# Side-chain replacements in a minibinder for a TetR/AcrR regulator

The target is a TetR/AcrR family transcriptional regulator from Cellvibrionales.

Target sequence: MVQPRKTPKQARAKQRVADILAAAETLLANEGYDNFSTNRVAKDANINIASLYQYFPNKEALVYAINRKMLDEVIEGCKRYEGLMPTLSWEQLFDLMEKELITDTHHVKLVRALDYAIYTNEDLMAMELEHEQRIAEFYARMFTFYGSKWPQHSLLNSGRLIYKINNISYYDLGHLSKEDQQESLQIYEQHIKSLIEKIINQPKP

Starting binder: ELYKTPVGELADVLLKYAQKIRATKKAKKAREIVKGFNKEIGETFNKLAPSADGLKLSAMQFVQQLGVDYQNEQLKEIEAAE

Co-folded model of the target and the binder:
């Protein structure tokens, strides 16, 4: 069955939105929230400001779209990890997940740039809470796949806890030297692996 | 279009070929899949390696080795069963 064709106007609009978001994402990651403006985004995307406002009426709309895209990318990564569960031990899967997080400097820059805005904007906070739930559900499925017998609500609580500790361990420590960050991550890794082992292999206390 | 990390791109190749080799019990097909994996993972690695720092390169090598080991283990099992 033949798919409906997009109109030339729809294709140009899609490309323009993509170009705007790419420029905005780069500006935000490299220069931070305080240096982020709609005028700068329009300049970097090579469009006039009126054209930008047709798609994004203000800075907050751009930030919302960037944050949604970033969080959706994390969820796509989780789907990959679920596909790898039959292939990898849970230790190998965890190591793969951690290596991607450690090396994703683009993501870290965006998280840091948005840190304050997320906790002072109701729409961004709601998106963060939704994301936390999606990540907790991923962890619960992972623990169940690898043999955990814990009740579902306990698996979700554990997943939310791990997500919160990840945020501290990867994003909130960015002011430390690379050596101090590495030591902190080693301590984190050891303790989280011990927790996961317990969740998978031991009865709930 | 979603952003992908170098580790994520290699993990996508790992997943693709893990699914392919799980879908066959025929040794000839499995050997073709392993050959295809070695080619694609190598090409993907070489595309991404020039822009990778030492930490990224080590992470990429880890993912590549996971895939190589898995493909070889699956091939051995299929050949033994055939």
């Amino acid at each position: 069955m033949v798919q409906p064709r997009k109109t030339p106007k729809q294709a140009r609009a899609k490309q323009r939105v993509a170009d705007i978001l790419a420029a905005a994402e780069t500006l935000l990651a490299n220069e931070g929230y305080d240096n982020f403006s709609t005028n700068r985004v329009a300049k970097d995307a090579n469009i006039n400001i009126a054209s930008l406002y047709q798609y994004f009426p203000n800075k907050e709309a751009l930030v919302y779209a960037i944050n949604r895209k970033m969080l959706d990318e994390v969820i796509e990564g989780c789907k990959r990890y679920e596909g790898l569960m039959p292939t990898l031990s849970w230790e190998q899967l965890f190591d793969l997940m951690e290596k991607e997080l450690i090396t994703d400097t683009h993501h870290v820059k965006l998280v840091r740039a948005l840190d304050y805005a997320i906790y002072t904007n109701e729409d961004l906070m709601a998106m963060e809470l939704e994301h936390e739930q999606r990540i907790a559900e991923f962890y619960a499925r992972m623990f169940t796949f690898y043999g955990s017998k814990w009740p579902q609500h306990s698996l979700l609580n554990s997943g939310r806890l791990i997500y919160k500790i990840n945020n501290i361990s990867y994003y909130d420590l960015g002011h430390l030297s690379k050596e101090d960050q590495q030591e902190s991550l080693q301590i984190y890794e050891q303790h989280i692996k011990s927790l996961i082992e317990k969740i998978i292999n031991q009865p709930k206390p | 279009e979603l952003y992908k990390t170098p580790v994520g791109e290699l993990a996508d190749v790992l997943l693709k070929y893990a699914q392919k080799i799980r879908a066959t019990k025929k040794a000839k097909k499995a050997r073709e899949i392993v050959k295809g994996f070695n080619k694609e993972i190598g090409e993907t690695f070489n595309k991404l390696a020039p822009s990778a720092d030492g930490l990224k390169l080590s992470a990429m090598q880890f993912v590549q080795q996971l895939g190589v080991d898995y493909q070889n283990e699956q091939l051995k099992e299929i050949e033994a069963a055939e």

Every structure and binding effect here is predicted by computation rather than measured.

## Valine 7 to leucine, leucine 66 to threonine

The binder's Val7, in helix 1, rests against target Glu100, and its Leu66, in helix 3, against Leu88 and Gln92. Is a variant with both replacements predicted to bind worse than the starting design, our baseline?

Yes, far worse, with no reliable placement on the target. Leucine may crowd position 7, or the short, polar threonine may cover Leu88 poorly. This step cannot separate them.

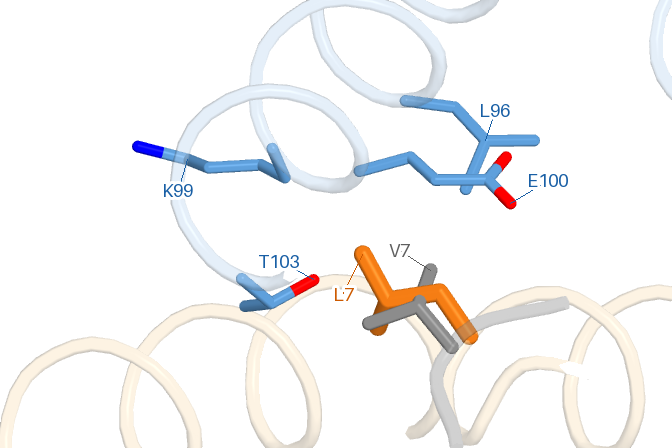
Valine 7 to leucine near target Leu96, Lys99, Glu100 and Thr103, with the old side chain gray, the new one orange and target residues blue. These views use one predicted model apiece and draw its polar contacts as dashes; the text counts only contacts that most of the models share.

## Threonine 5 to phenylalanine, phenylalanine 62 to isoleucine, tyrosine 70 to methionine

The binder's loop residue Thr5 hydrogen-bonds to target Glu100 and touches Asp104. In helix 3, Phe62 lies on target Asp95, Leu96 and Lys99, and Tyr70 on Thr87. Which word fits the predicted binding, stronger or weaker?

Much weaker, and no convincing complex emerges. Losing a hydrogen-bonding hydroxyl and the broad rings in helix 3 could each contribute.

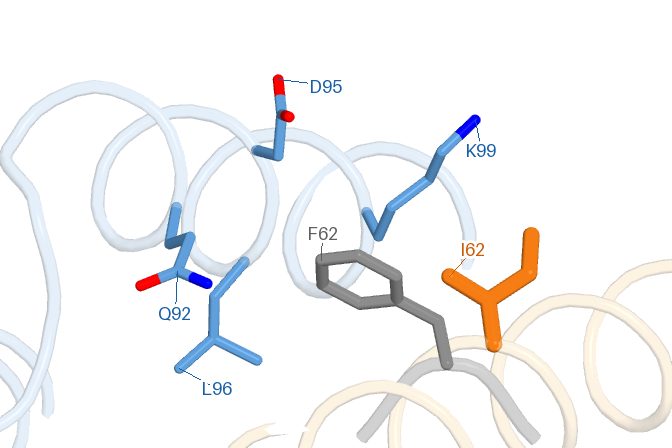
Phenylalanine 62 to isoleucine beside target Gln92, Asp95, Leu96 and Lys99.

## Valine 7 to leucine, alanine 11 to leucine, alanine 59 to serine

The binder's Val7 meets target Glu100, Ala11 meets Arg80 and Leu96, and Ala59, in helix 3, meets Lys99. By your best estimate, do these replacements strengthen, weaken or preserve binding?

They weaken it greatly, by this prediction. The new residues keep the same partners, but the binder's opening loop loses hold of target Glu73 and His106. Extra bulk may prop the binder away from the surface.

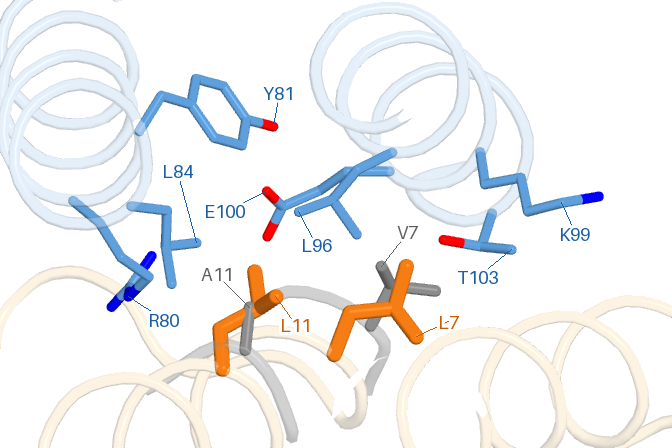
Alanine 11 to leucine and valine 7 to leucine near target Arg80, Leu96 and Glu100.

## Alanine 18 to serine

Farther along binder helix 1, Ala18 touches target Thr87. Might serine here be expected to bind more poorly?

No, it should bind better, and Ser18 joins the baseline. It keeps the contact and adds a hydrogen bond to Thr87, although the binder's Val63 eases off target Leu96. The likely advantage is a hydroxyl that finds a polar partner while adding little bulk.

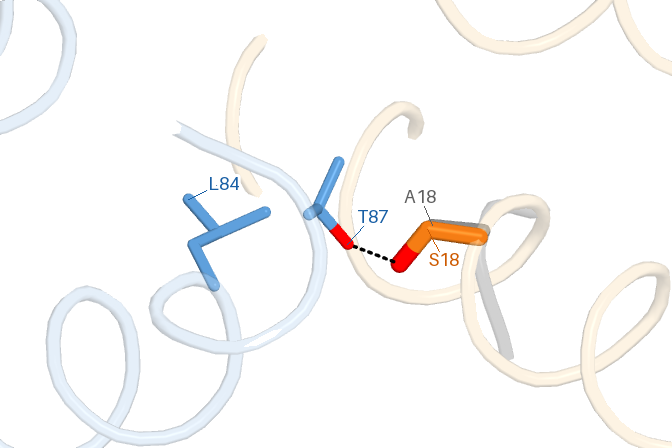
Alanine 18 to serine beside target Leu84 and Thr87.

## Valine 7 to alanine

Does trimming the binder's Val7, which leans on target Glu100, make for a weaker binder in the prediction?

Yes, a much weaker one. Alanine hardly reaches Glu100. The backbone of binder Gly8 gains a hydrogen bond to that glutamate, but Asp12 stops packing against target Arg80, and Leu55 leaves Thr103. Valine probably fills a space that sets how the binder sits.

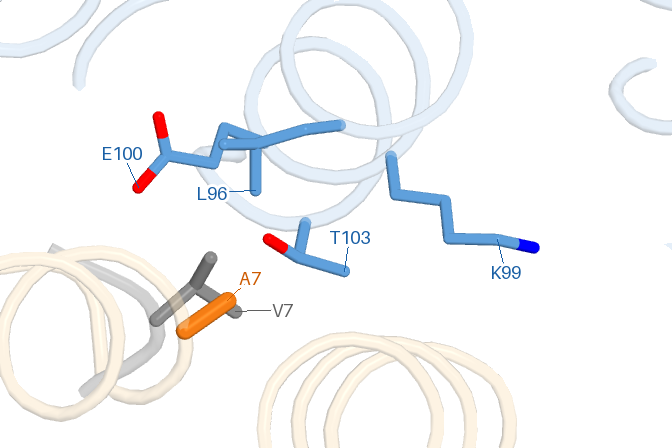
Valine 7 to alanine near target Leu96, Lys99, Glu100 and Thr103.

## Leucine 15 to methionine, leucine 66 to tyrosine

In binder helix 1, Leu15 covers target Arg80, Gly83 and Leu84, while Leu66 covers Leu88 and Gln92. What happens to predicted binding with both replaced?

It gets far weaker, with no dependable binding position. These sites may need leucine's compact, branched shape, which neither a flexible chain nor a large ring reproduces, though one replacement alone could be responsible.

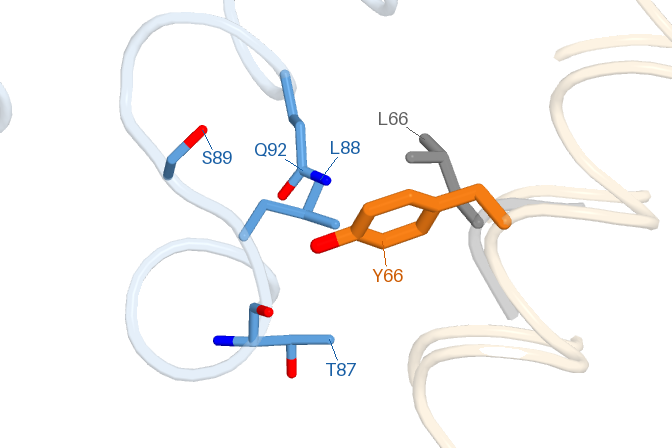
Leucine 66 to tyrosine, laid onto the earlier design's pose, near target Thr87, Leu88 and Gln92.

## Valine 7 to alanine, leucine 15 to asparagine, phenylalanine 62 to tryptophan

The binder's Val7 touches target Glu100, Leu15 the patch around Leu84, and Phe62 the patch around Leu96. Is this variant predicted to be worse than the baseline?

Yes, far worse, and the binder moves. Ala7 now meets target Leu161, Asn15 meets Ile168, and Trp62 lies among Leu161, Ile165, Ile192 and Leu195, hydrogen-bonding to the His191 backbone. Ala7 already costs heavily alone, so this step says little about the other replacements.

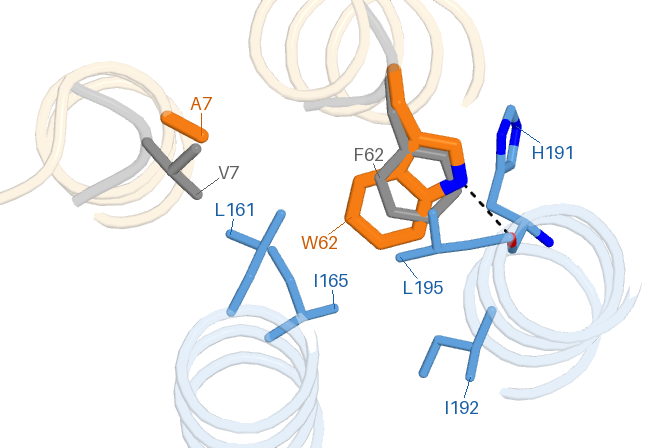
Phenylalanine 62 to tryptophan and valine 7 to alanine, with the old binder laid onto the new pose, near target Leu161, Ile165, His191, Ile192 and Leu195.

## Phenylalanine 62 to histidine, valine 63 to alanine, leucine 66 to phenylalanine

Along binder helix 3, Phe62 lies on target Asp95, Leu96 and Lys99, Val63 grazes Leu96, and Leu66 meets Leu88 and Gln92. Should predicted binding be stronger or weaker?

Weaker by a wide margin, with no trustworthy placement. Histidine and alanine offer less nonpolar surface, and phenylalanine may not fit where leucine does. Together they probably spoil this face of the helix.

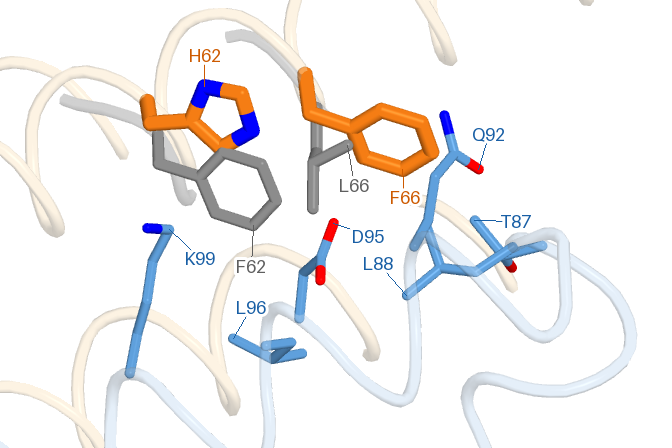
Phenylalanine 62 to histidine and leucine 66 to phenylalanine, laid onto the earlier design's pose, near target Leu88, Gln92, Leu96 and Lys99.

## Phenylalanine 62 to tryptophan

Now only the binder's ring over target Asp95, Leu96 and Lys99 changes. Would you estimate that this strengthens, weakens or preserves binding?

It strengthens binding, by this estimate, and Trp62 is carried forward. The partners are unchanged, so the larger ring probably covers Leu96 and the carbon chain of Lys99 more fully. A helpful replacement can thus be hidden in a losing combination.

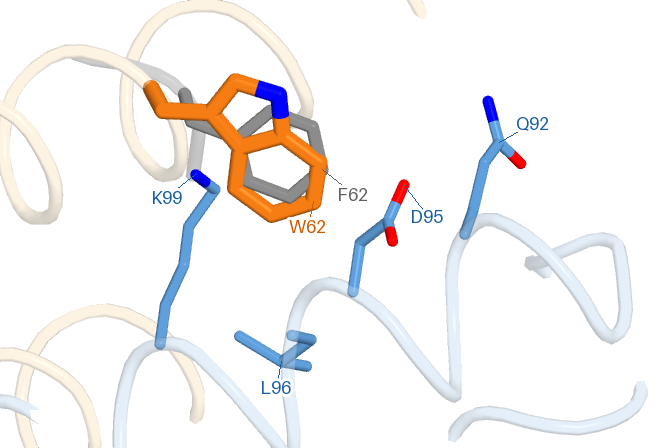
Phenylalanine 62 to tryptophan beside target Gln92, Asp95, Leu96 and Lys99.

## Aspartate 12 to glutamate

In binder helix 1, Asp12 packs against target Arg80 and forms a salt bridge with it. Might a longer side chain with the same charge be expected to bind more poorly?

Yes, much poorer binding is expected. Glu12 finds no lasting partner, the binder shifts, and its opening loop lets go of target Glu73 and Glu76. The salt bridge apparently depends on length as well as charge.

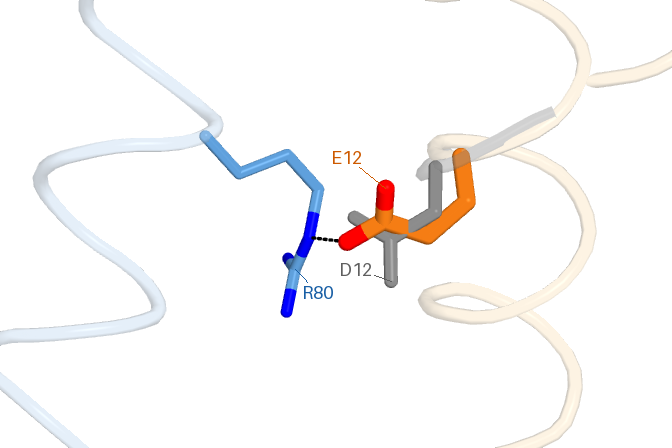
Aspartate 12 to glutamate beside target Arg80.

## Tyrosine 3 to arginine, glycine 8 to alanine

The binder's loop residue Tyr3 hydrogen-bonds through its backbone to target Glu73, as Gly8 in helix 1 does to Arg80. Do these replacements make a weaker binder in the prediction?

A stronger one, in fact, and both enter the baseline. Arg3 keeps the backbone bond, forms salt bridges with target Glu73 and Asp104, and rests on His106. Ala8 only brushes Arg80 and Glu100, while the binder's Lys4 comes near the like-charged Arg80. Charge pairing is a plausible reason for the gain, though alanine may also steady the helix.

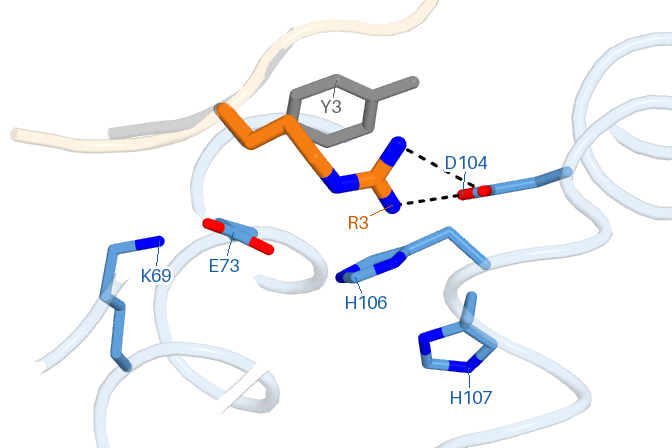
Tyrosine 3 to arginine among target Lys69, Glu73, Asp104, His106 and His107.

## Arginine 22 to glutamine, glutamate 32 to lysine

Arg22, in binder helix 1, touches target Pro86, while Glu32, in helix 2, has no regular contact with the target. What happens to predicted binding if both change?

It gets much weaker. Gln22 hydrogen-bonds to target Thr87 and Lys32 stays clear, yet the binder's Asp12 and Leu15 no longer pack against Arg80. The local contacts do not explain that loss.

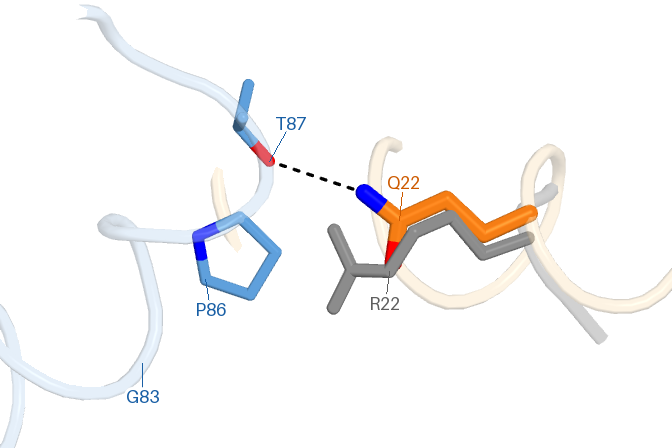
Arginine 22 to glutamine near target Gly83, Pro86 and Thr87.

## Arginine 3 to glutamine, lysine 4 to histidine, leucine 15 to glutamate

The binder's Arg3 pairs with target Glu73 and Asp104, Lys4 sits near Arg80, and Leu15 covers Arg80, Gly83 and Leu84. Is the variant predicted to bind worse than the baseline?

Yes, far worse. Gln3 hydrogen-bonds to target His106 but makes no salt bridges, His4 has no stable contact, and Thr5 loses Glu100. Glu15 keeps leucine's neighbors, putting a charge against nonpolar Leu84. The loosened loop and that mismatch could both matter.

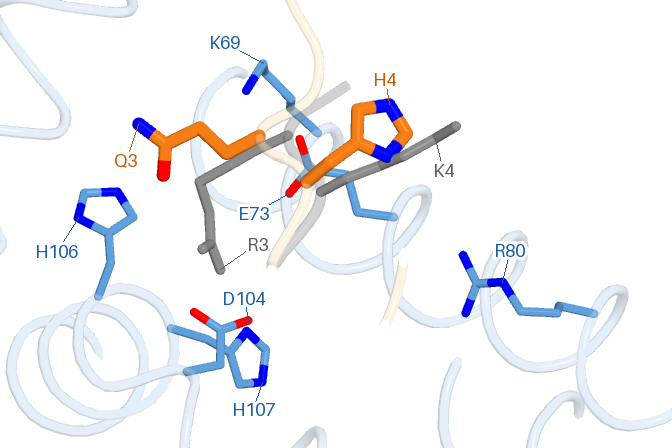
Arginine 3 to glutamine and lysine 4 to histidine near target Glu73, Arg80, Asp104 and His106.

## Alanine 80 to lysine

The binder's Ala80, near the end of helix 3, has no lasting contact with the target. With lysine there, is predicted binding stronger or weaker?

Much weaker. Lys80 makes no steady contact either, but the binder's Lys4 moves away from target Arg80, and Asp12 and Leu15 stop packing on it. The contacts do not reveal how so distant a replacement does this.

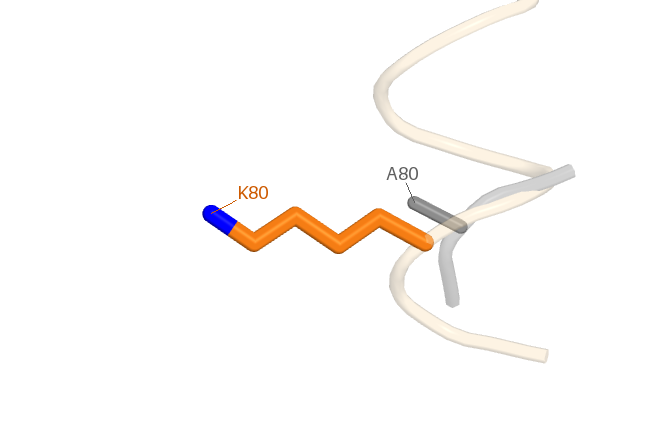
Alanine 80 to lysine, with no target residue close enough to be drawn.

## Valine 7 to arginine

The binder's Val7 lies against the acidic target residue Glu100. Would you expect arginine to strengthen, weaken or preserve binding?

It weakens binding sharply, by this estimate, leaving no credible pose. Opposite charge probably cannot make up for poor fit. Taken with the alanine and leucine variants, this suggests a site sized for valine.

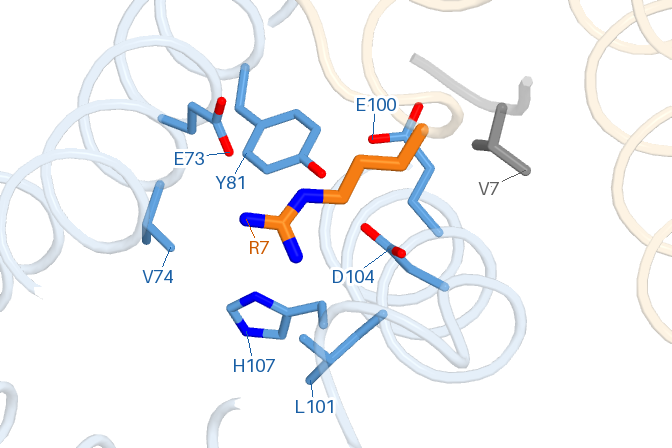
Valine 7 to arginine near target Glu73, Tyr81, Glu100 and Asp104.

## Arginine 3 to histidine

The binder's Arg3 bridges target Glu73 and Asp104 and touches His106. Might histidine be expected to bind more poorly?

Yes, poorer binding is expected. His3 retains only the backbone bond to Glu73, and a new backbone bond from the binder's Glu1 to target Lys69 does not compensate. Shorter and mostly uncharged, histidine seems to lack what this acidic patch favors.

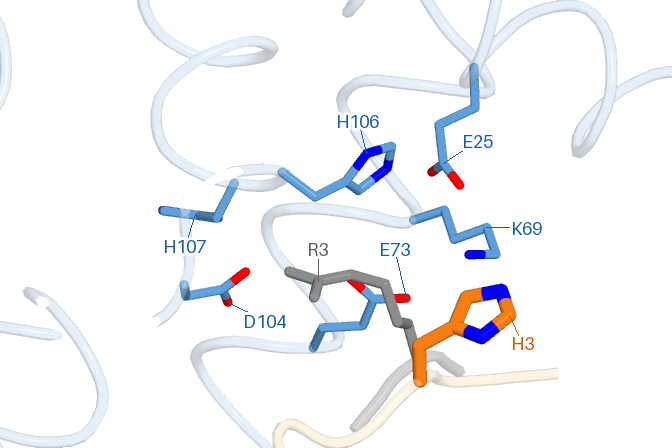
Arginine 3 to histidine among target Lys69, Glu73, Asp104 and His106.

## Arginine 22 to glutamine, lysine 56 to methionine, glutamine 64 to glutamate

The binder's Arg22 touches target Pro86. In helix 3, Lys56 rests on target Thr103, and Gln64 has no consistent partner. Does this set make a weaker binder in the prediction?

No, a stronger one, and all three replacements are kept. Gln22 again hydrogen-bonds to target Thr87, Met56 stays on Thr103, Glu64 remains free, and the binder's Leu55 gains Ile102. Methionine may offer better nonpolar packing, but no replacement is tested alone. Gln22 is evidently tolerated here, which casts suspicion on Lys32 in the earlier pairing.

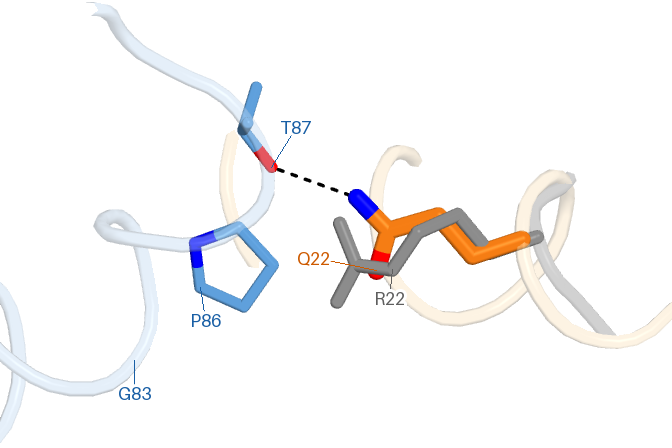
Arginine 22 to glutamine beside target Gly83, Pro86 and Thr87.

## What this target wants from a binder

The best design carries Arg3, Ala8, Ser18, Gln22, Met56, Trp62 and Glu64. It is predicted to bind far better than the starting design, with a confidently modelled interface.

Final binder: ELRKTPVAELADVLLKYSQKIQATKKAKKAREIVKGFNKEIGETFNKLAPSADGLMLSAMQWVEQLGVDYQNEQLKEIEAAE

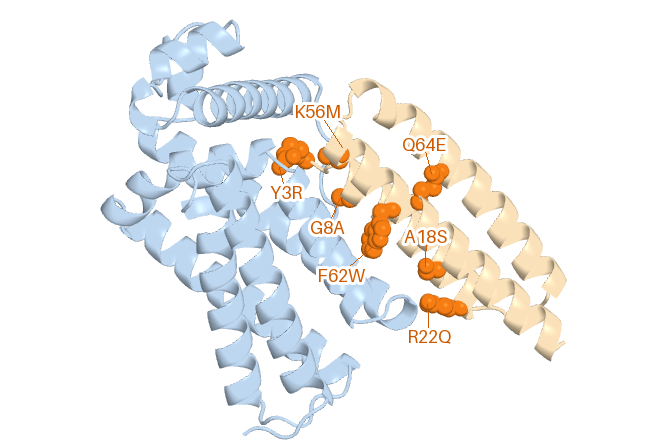
The whole final complex, with the target pale blue, the binder pale orange and side chains that differ from the start as orange spheres.

In the binder's opening loop, the predictions favor a long, positive side chain at position 3 for target Glu73 and Asp104, alongside Thr5 bonded to Glu100. In helix 1, they favor valine at 7, the short acid aspartate at 12 for target Arg80, and a small hydroxyl at 18 for Thr87. In helix 3, they favor tryptophan at 62 over target Leu96 and Lys99, with Leu55 and Met56 near Thr103. The binder's Ala11, Leu15, Ala59, Leu66 and Tyr70 also seem worth keeping, although they change only in combinations.

The predictions argue against resizing binder position 7, lengthening Asp12 or removing the charge at 3. They also warn against assuming that positions away from the interface are free to change: both variants with a new lysine there, at 32 or 80, lose packing on target Arg80 and are predicted to bind far worse.